# Reshaping a nanobody interface against a DUF433 protein

The target was a DUF433 domain-containing protein from Flavobacteriaceae, and the starting binder was a 123-residue nanobody.

Target sequence: MKIKRRIQVHPTDIQNITGFSLRHSQRILKRLKEMKGKSKNQIITTQELADYLGIDLEIVQDYIDY

Starting nanobody: AVQLQASGGGFVQPGGSLRLSCAASGFTSGIKSMGWFRQAPGKEREFVSAIALQLVLSYYADSVKGRFTISRDNSKNTVYLQMNSLRAEDTATYYCAASRKNLRRSASYYDYWGQGTQVTVSS

Predicted complex (target, then binder):
Amino acid sequence: MKIKRRIQVHPTDIQNITGFSLRHSQRILKRLKEMKGKSKNQIITTQELADYLGIDLEIVQDYIDY
Amino acid sequence: AVQLQASGGGFVQPGGSLRLSCAASGFTSGIKSMGWFRQAPGKEREFVSAIALQLVLSYYADSVKGRFTISRDNSKNTVYLQMNSLRAEDTATYYCAASRKNLRRSASYYDYWGQGTQVTVSS
């Protein structure tokens, strides 16, 4: 059975990947939602974060682990 | 086209340090990532370190983590690799690479390559 990778991005994921503060990471997540025209119930995906940061999805997934 | 010039290699004793430079010239405005690969004689070219240029996010192979630091000089389109605590197994030709794509660890995703600079770590 393969382990299912998490798709939803949380502020702490941004913090772990970038080394930015939690506040800055929260602001990035908010900005991404605004840029993508997302409502409050919609998520930012790991692929969307990867494209924003300029790194491949596999690298984002290395940090998330769930 | 983009030209990459790698420099800063040399001979050093174990425990020593070297700083490699990679200067990009030509049409560089679309470069999204730059990094370093290395190849020892008889071995495959392996990933060392790369930087995603926009947010200056750095990534390292496990074998060099904590010893090597990649950085960028925005004013010169130059990337540096500071190599500390060098070991014999770090001996290789070091190649600078650049890509118009997101940072990846596989060499096949890099569009531009420098000539390489030799690093030799020996007593």

Numbering runs sequentially along each chain, not by an antibody scheme. All structures and binding effects here were computed, not measured.

The nanobody engaged the target through two complementarity-determining regions (CDRs). In CDR2, Leu55 rested on target Tyr52 and Leu53, Leu57 on target Thr18 and Leu53, and Tyr59 on target Ile59 and Tyr63. In CDR3, Asn102 and Leu103 hydrogen-bonded to the backbone of the target's Gly54–Asp56 loop, while Arg104 and Arg105 formed salt bridges with target Asp56 and Asp62, respectively.

Every replacement was made in the nanobody. Each mutant was built from, and compared with, the best design so far, called the baseline.

## 1. Tyr109Lys

Tyr109 in CDR3 had no persistent contact with the target. For the binder carrying Tyr109Lys, predicted association was disfavored relative to the baseline. The mutant could not be placed reliably, and the contacts offered no explanation.

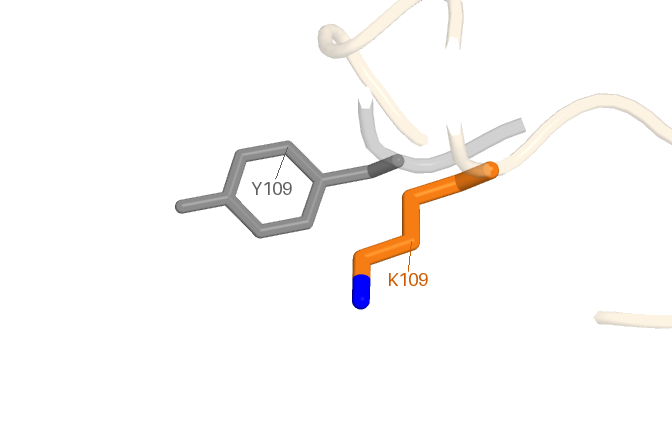
Tyr109Lys is shown with the old side chain gray and the new one orange; target residues, blue in close-ups, are too distant to appear. Dashes in these pictures mark polar contacts in a single prediction; a bond that most other predictions lack is treated as absent in the text.

## 2. Arg105Ala

Arg105 paired with target Asp62. Against the baseline, Arg105Ala was predicted to bind more weakly. No dependable binding mode emerged, plausibly because alanine could not complement this acidic patch.

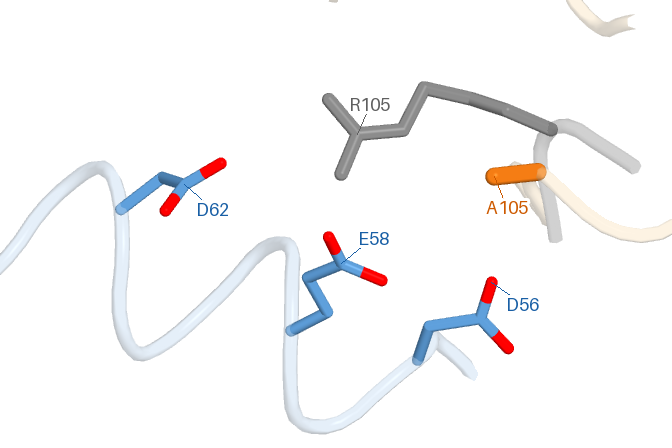
Arg105Ala is shown with target Asp56, Glu58 and Asp62.

## 3. Val56Pro

Val56 lay between contacting CDR2 residues but made no lasting contact itself. In the Val56Pro mutant, the modelled interaction was weakened. Its placement was uncertain; proline may have restricted the loop's backbone unfavorably.

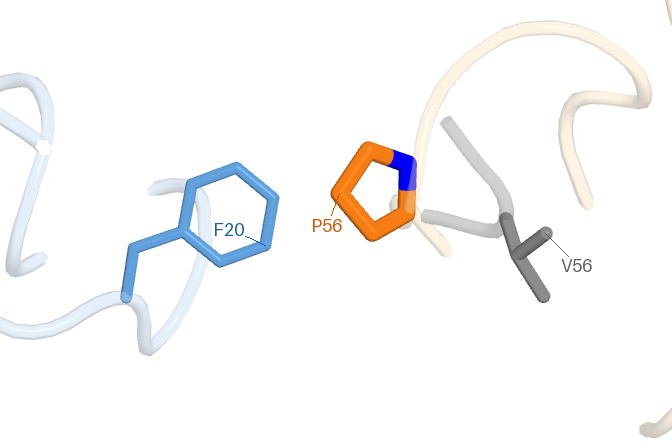
Val56Pro is overlaid on the earlier pose, with target Phe20.

## 4. Lys32Asn + Leu57Ile + Tyr109Lys

Leu57 touched target Thr18 and Leu53, whereas Lys32 in CDR1 and Tyr109 had no regular partners. Together, the replacements produced tighter predicted binding than the baseline, and all were carried forward.

Ile57 kept the leucine's contacts and added target Ile55, while Asn32 and Lys109 remained unengaged. Isoleucine's branching may have suited this hydrophobic surface, although this mutant alone could not apportion credit.

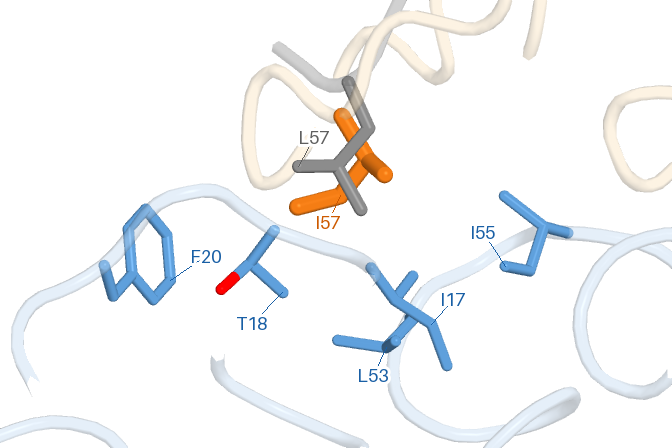
Leu57Ile is shown with target Ile17, Thr18, Phe20, Leu53 and Ile55.

## 5. Arg104Ser

Arg104 lay against target Asp56 in a salt bridge. For the binder carrying Arg104Ser, computed association was favored, making it the new baseline.

Ser104 hydrogen-bonded to Asp56, and binder Lys109 now supplied a salt bridge to the same carboxylate, although binder Leu103 lost a contact with target Ile59. The small hydroxyl side chain probably satisfied the aspartate while leaving room for the lysine.

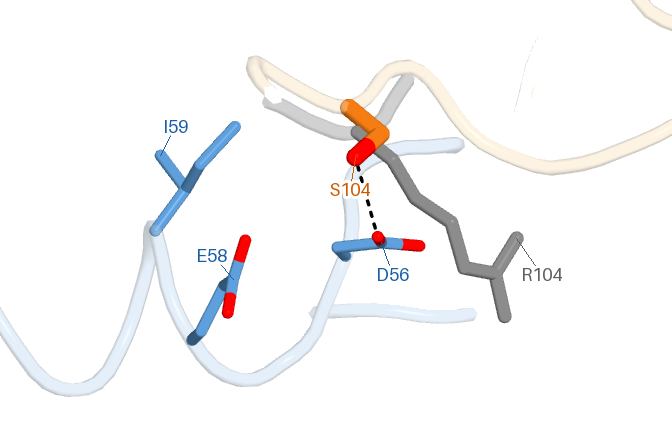
Arg104Ser is shown with target Asp56, Glu58 and Ile59.

## 6. Ser104Lys

Ser104 hydrogen-bonded to target Asp56. Against the baseline, Ser104Lys was predicted to bind far more weakly, and it yielded no reliable complex. With serine outperforming both arginine and lysine, small size appeared to matter more here than positive charge.

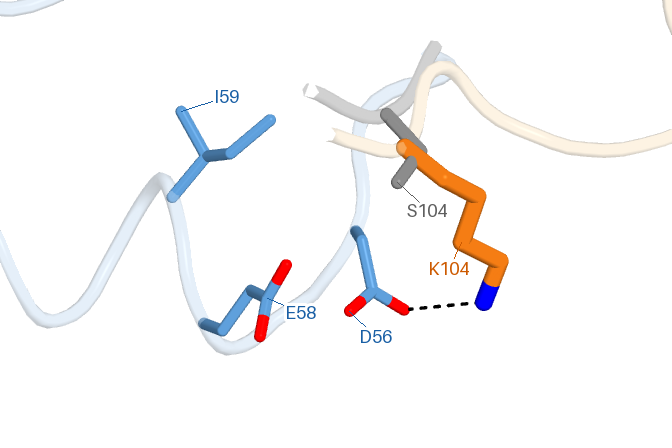
Ser104Lys is shown with target Asp56, Glu58 and Ile59.

## 7. Leu55Trp + Ile57Thr + Leu103Met

Leu55 touched target Tyr52 and Leu53, and Ile57 touched target Thr18, Phe20, Leu53 and Ile55. Leu103 lay on target Ile55, its backbone bonded to target Gly54 and Asp56. In the triple mutant, the modelled interaction was weakened.

Trp55 added target Phe20 and Ile28, Met103 added target Ile59, and Thr57 touched only target Ile17 and Ile55. Neighboring binder residues also gained contacts. Lost hydrophobic packing at position 57 may have outweighed these gains, but the replacements were not separated.

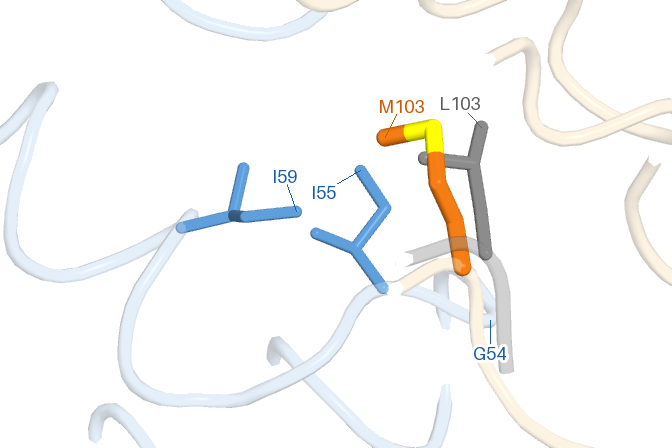
Leu103Met is shown with target Gly54, Ile55 and Ile59.

## 8. Asn102Ile + Ser104Tyr + Arg105Glu

Asn102 hydrogen-bonded to the backbone of target Ile55, and Ser104 to target Asp56. Arg105 lay against target Glu58 and paired with Asp62. Compared with the baseline, the replacements produced far looser predicted binding.

No trustworthy arrangement was found. Lost hydrogen bonding, added bulk and a negative charge facing acidic residues could each have contributed.

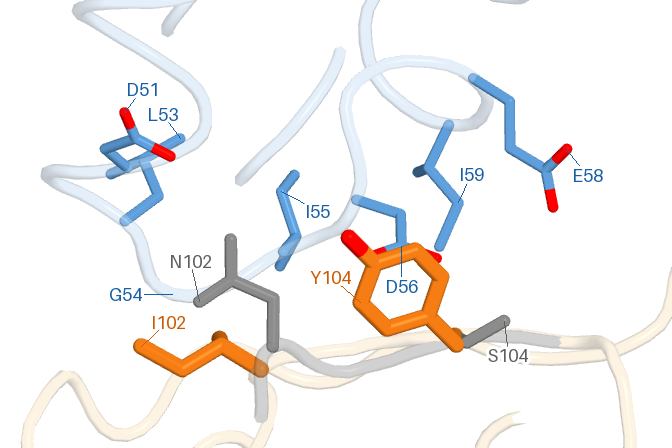
Asn102Ile and Ser104Tyr are overlaid on the earlier pose, with target residues including Gly54, Ile55 and Asp56.

## 9. Leu103Tyr

Leu103 rested on target Ile55 while pairing with the backbone on either side of it. For the binder carrying Leu103Tyr, predicted association was strongly disfavored relative to the baseline. Its orientation was unresolved; a rigid aromatic ring may have been too bulky to let the backbones meet.

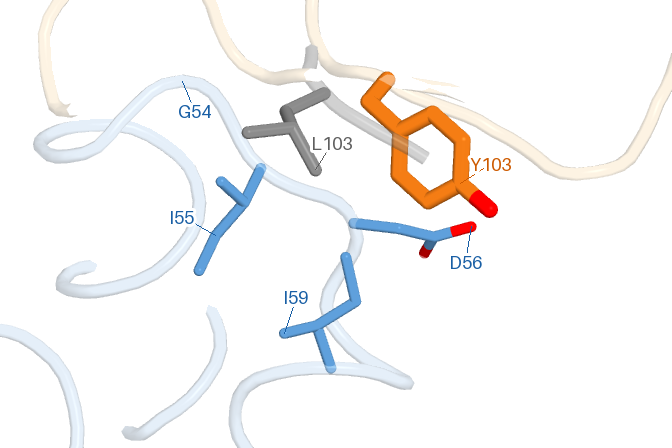
Leu103Tyr is shown with target Gly54, Ile55, Asp56 and Ile59.

## 10. Ile57Leu

Ile57 sat among target Thr18, Phe20, Leu53 and Ile55, and Ile57Leu restored the starting residue. Against the baseline, predicted binding was far weaker, with no well-defined complex.

Because the residues are isomers, the result pointed to shape rather than size. It also supported a contribution from isoleucine in mutant 4.

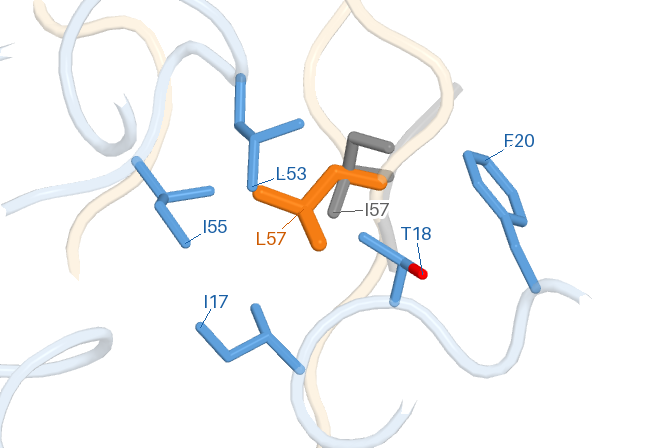
Ile57Leu is overlaid on the earlier pose, with target Ile17, Thr18, Phe20, Leu53 and Ile55.

## 11. Leu103Arg

Leu103 combined backbone hydrogen bonding with a nonpolar contact to target Ile55. In the Leu103Arg mutant, the modelled interaction was greatly weakened. The binder could not be positioned with confidence, perhaps because burying a long, charged side chain against isoleucine was costly.

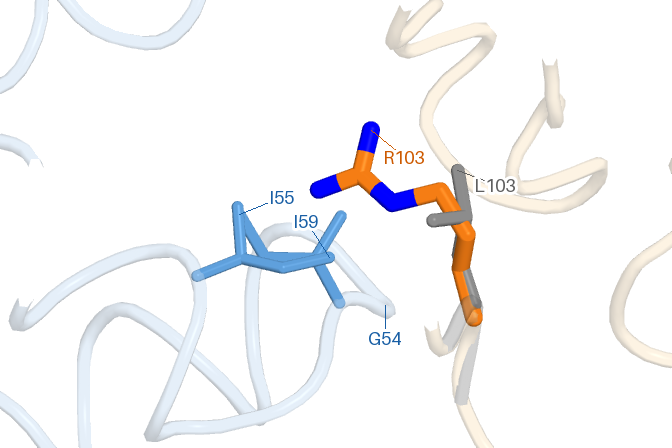
Leu103Arg is overlaid on the earlier pose, with target Gly54, Ile55 and Ile59.

## 12. Lys101Glu

Lys101 in CDR3 had no consistent target partner. Lys101Glu produced tighter predicted binding than the baseline and was retained.

Glu101 only grazed target Gly54, but the nanobody shifted. Binder Leu55 moved from target Tyr52 and Leu53 to Thr18, binder Val56 settled on target Thr18 and Gly19, and binder Ile57 left target Leu53. The glutamate's own contact did not explain the gain, which may have come from the repositioning.

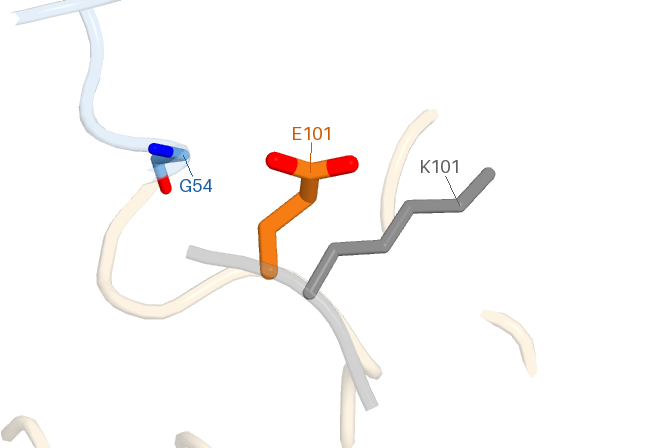
Lys101Glu is shown with target Gly54, the old binder overlaid on the new pose.

## 13. Val56Leu

Val56 now lay against target Thr18 and Gly19. For the binder carrying Val56Leu, computed association was strongly disfavored relative to the baseline. No convincing geometry emerged. The close approach to the target, where a helix gave way to a loop, probably suited compact, beta-branched valine better.

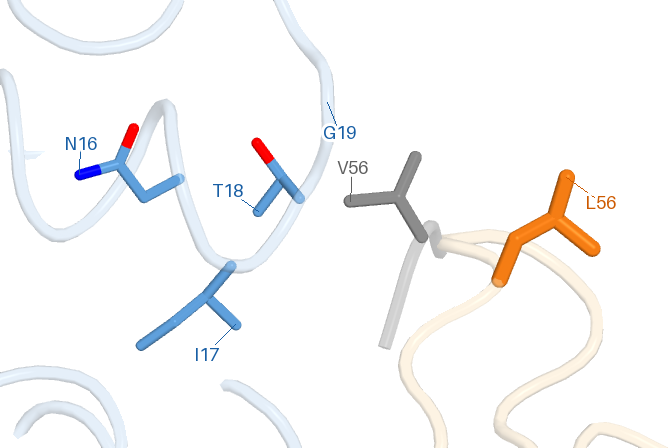
Val56Leu is overlaid on the earlier pose, with target Asn16, Ile17, Thr18 and Gly19.

## 14. Arg105Lys

Arg105 now formed its salt bridge with target Glu58, touched target Ile59 and made a backbone hydrogen bond to target Asp56. Against the baseline, Arg105Lys was predicted to be about equivalent, and arginine stayed.

Lysine lost the packing but kept the salt bridge and hydrogen bond. Taken with Arg105Ala, this suggested that positive charge was the main requirement.

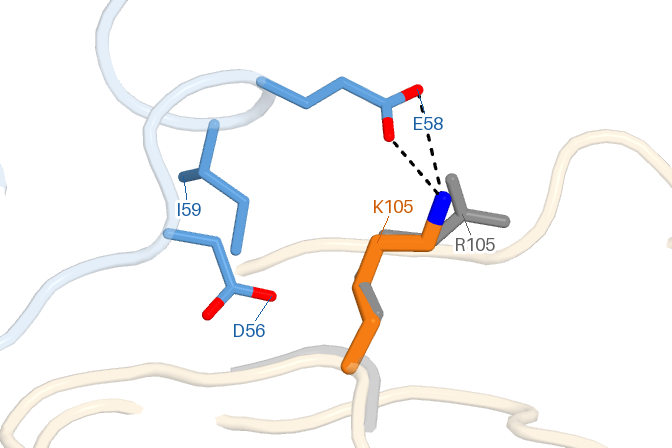
Arg105Lys is shown with target Asp56, Glu58 and Ile59.

## 15. Leu55Phe

Since the shift, Leu55 had touched only target Thr18. In the Leu55Phe mutant, the modelled interaction was strengthened, and this became the baseline.

Phe55 spanned target Thr18, Phe20, Leu53 and Ile55. The ring probably covered this largely hydrophobic patch well enough to offset packing lost between binder Asn102 and target Ile55, and between binder Arg105 and target Ile59.

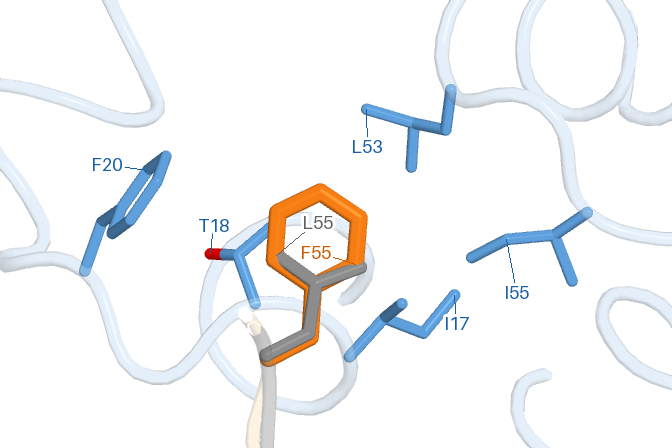
Leu55Phe is shown with target Ile17, Thr18, Phe20, Leu53 and Ile55.

## 16. Val56Pro

Unlike in the starting design, Val56 touched target Thr18 and Gly19 and shared a backbone hydrogen bond with target Ile17. Val56Pro produced far looser predicted binding than the baseline.

Pro56 made no sustained contact, and the nanobody moved. Binder Ile57 turned to target Leu53 and Ile55, and both it and Ser58 lost target Tyr63. Proline's constrained backbone, which lacks an amide hydrogen, probably suited this loop in neither pose.

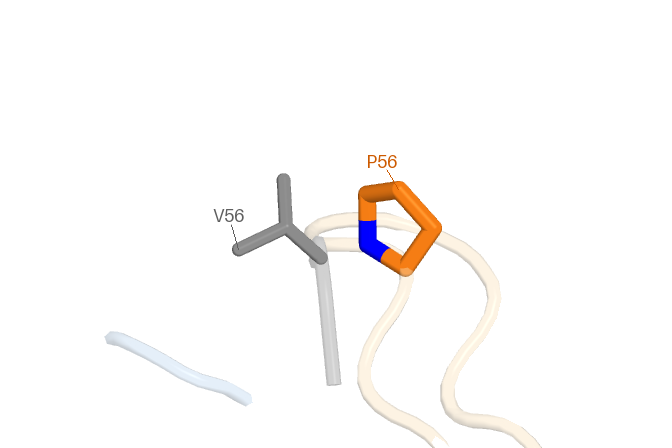
Val56Pro is shown with the old binder overlaid on the new pose and no target residue within range.

## 17. Ile57Tyr + Glu101Tyr + Leu103Arg

Ile57 touched target Ile17 and Tyr63, Glu101 brushed target Gly54, and Leu103 lay on target Ile55 and Ile59 while maintaining its backbone pairing. For the binder carrying these replacements, predicted association was strongly disfavored relative to the baseline.

No reliable placement resulted. Leu103Arg had been damaging alone and was a likely contributor, but the effects of the tyrosines remained unknown.

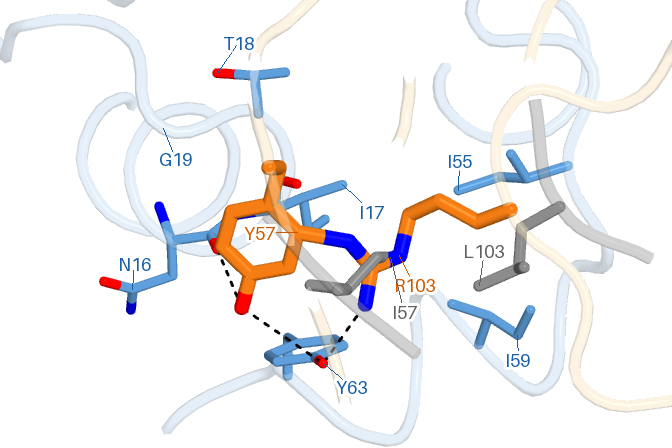
Leu103Arg and Ile57Tyr are shown with target residues including Ile17, Ile55, Ile59 and Tyr63.

## 18. Ala107Glu

Ala107 in CDR3 made no stable target contact. Against the baseline, Ala107Glu was predicted to bind about equally well, and it was not adopted. Glu107 also stayed unengaged, which probably explained the tolerance.

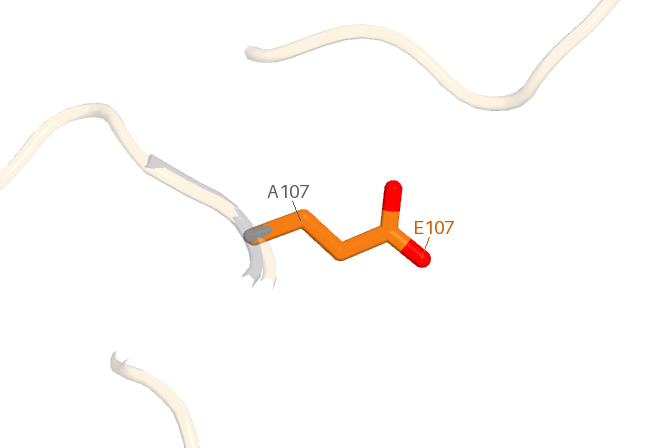
Ala107Glu is shown with no target residue near enough to draw.

## The final design and what the target favors

The best design was mutant 15, carrying Lys32Asn + Leu55Phe + Leu57Ile + Lys101Glu + Arg104Ser + Tyr109Lys. It was predicted to bind far better than the starting nanobody, although confidence in its modelled interface was moderate.

Final nanobody: AVQLQASGGGFVQPGGSLRLSCAASGFTSGINSMGWFRQAPGKEREFVSAIALQFVISYYADSVKGRFTISRDNSKNTVYLQMNSLRAEDTATYYCAASRENLSRSASKYDYWGQGTQVTVSS

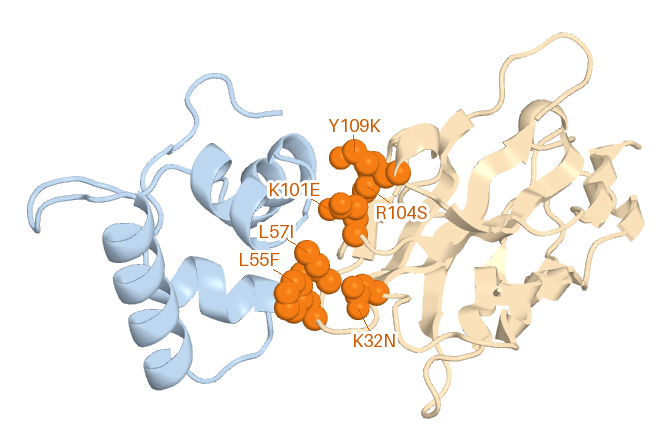
The final complex is shown with the target pale blue, the binder pale orange and the replaced side chains as orange spheres.

In CDR2, the predictions favored closely fitted hydrophobic side chains: Phe55 over target Thr18, Phe20, Leu53 and Ile55, compact Val56 beside target Thr18 and Gly19, and Ile57 against target Ile17 and Tyr63. Binder Ser58 and Tyr59, never varied, engaged the target helix bearing Ile59, Asp62 and Tyr63.

In CDR3, they favored backbone pairing of Asn102 and Leu103 with the target's Gly54–Asp56 loop. The preferred side chains were glutamate at 101, aliphatic leucine at 103, a small hydrogen-bonding residue at 104 for target Asp56, and a positive residue at 105 for target Glu58.

The predictions argued against proline or leucine at binder position 56, leucine at 57, tyrosine or arginine at 103, long basic side chains at 104, and loss of the positive charge at 105.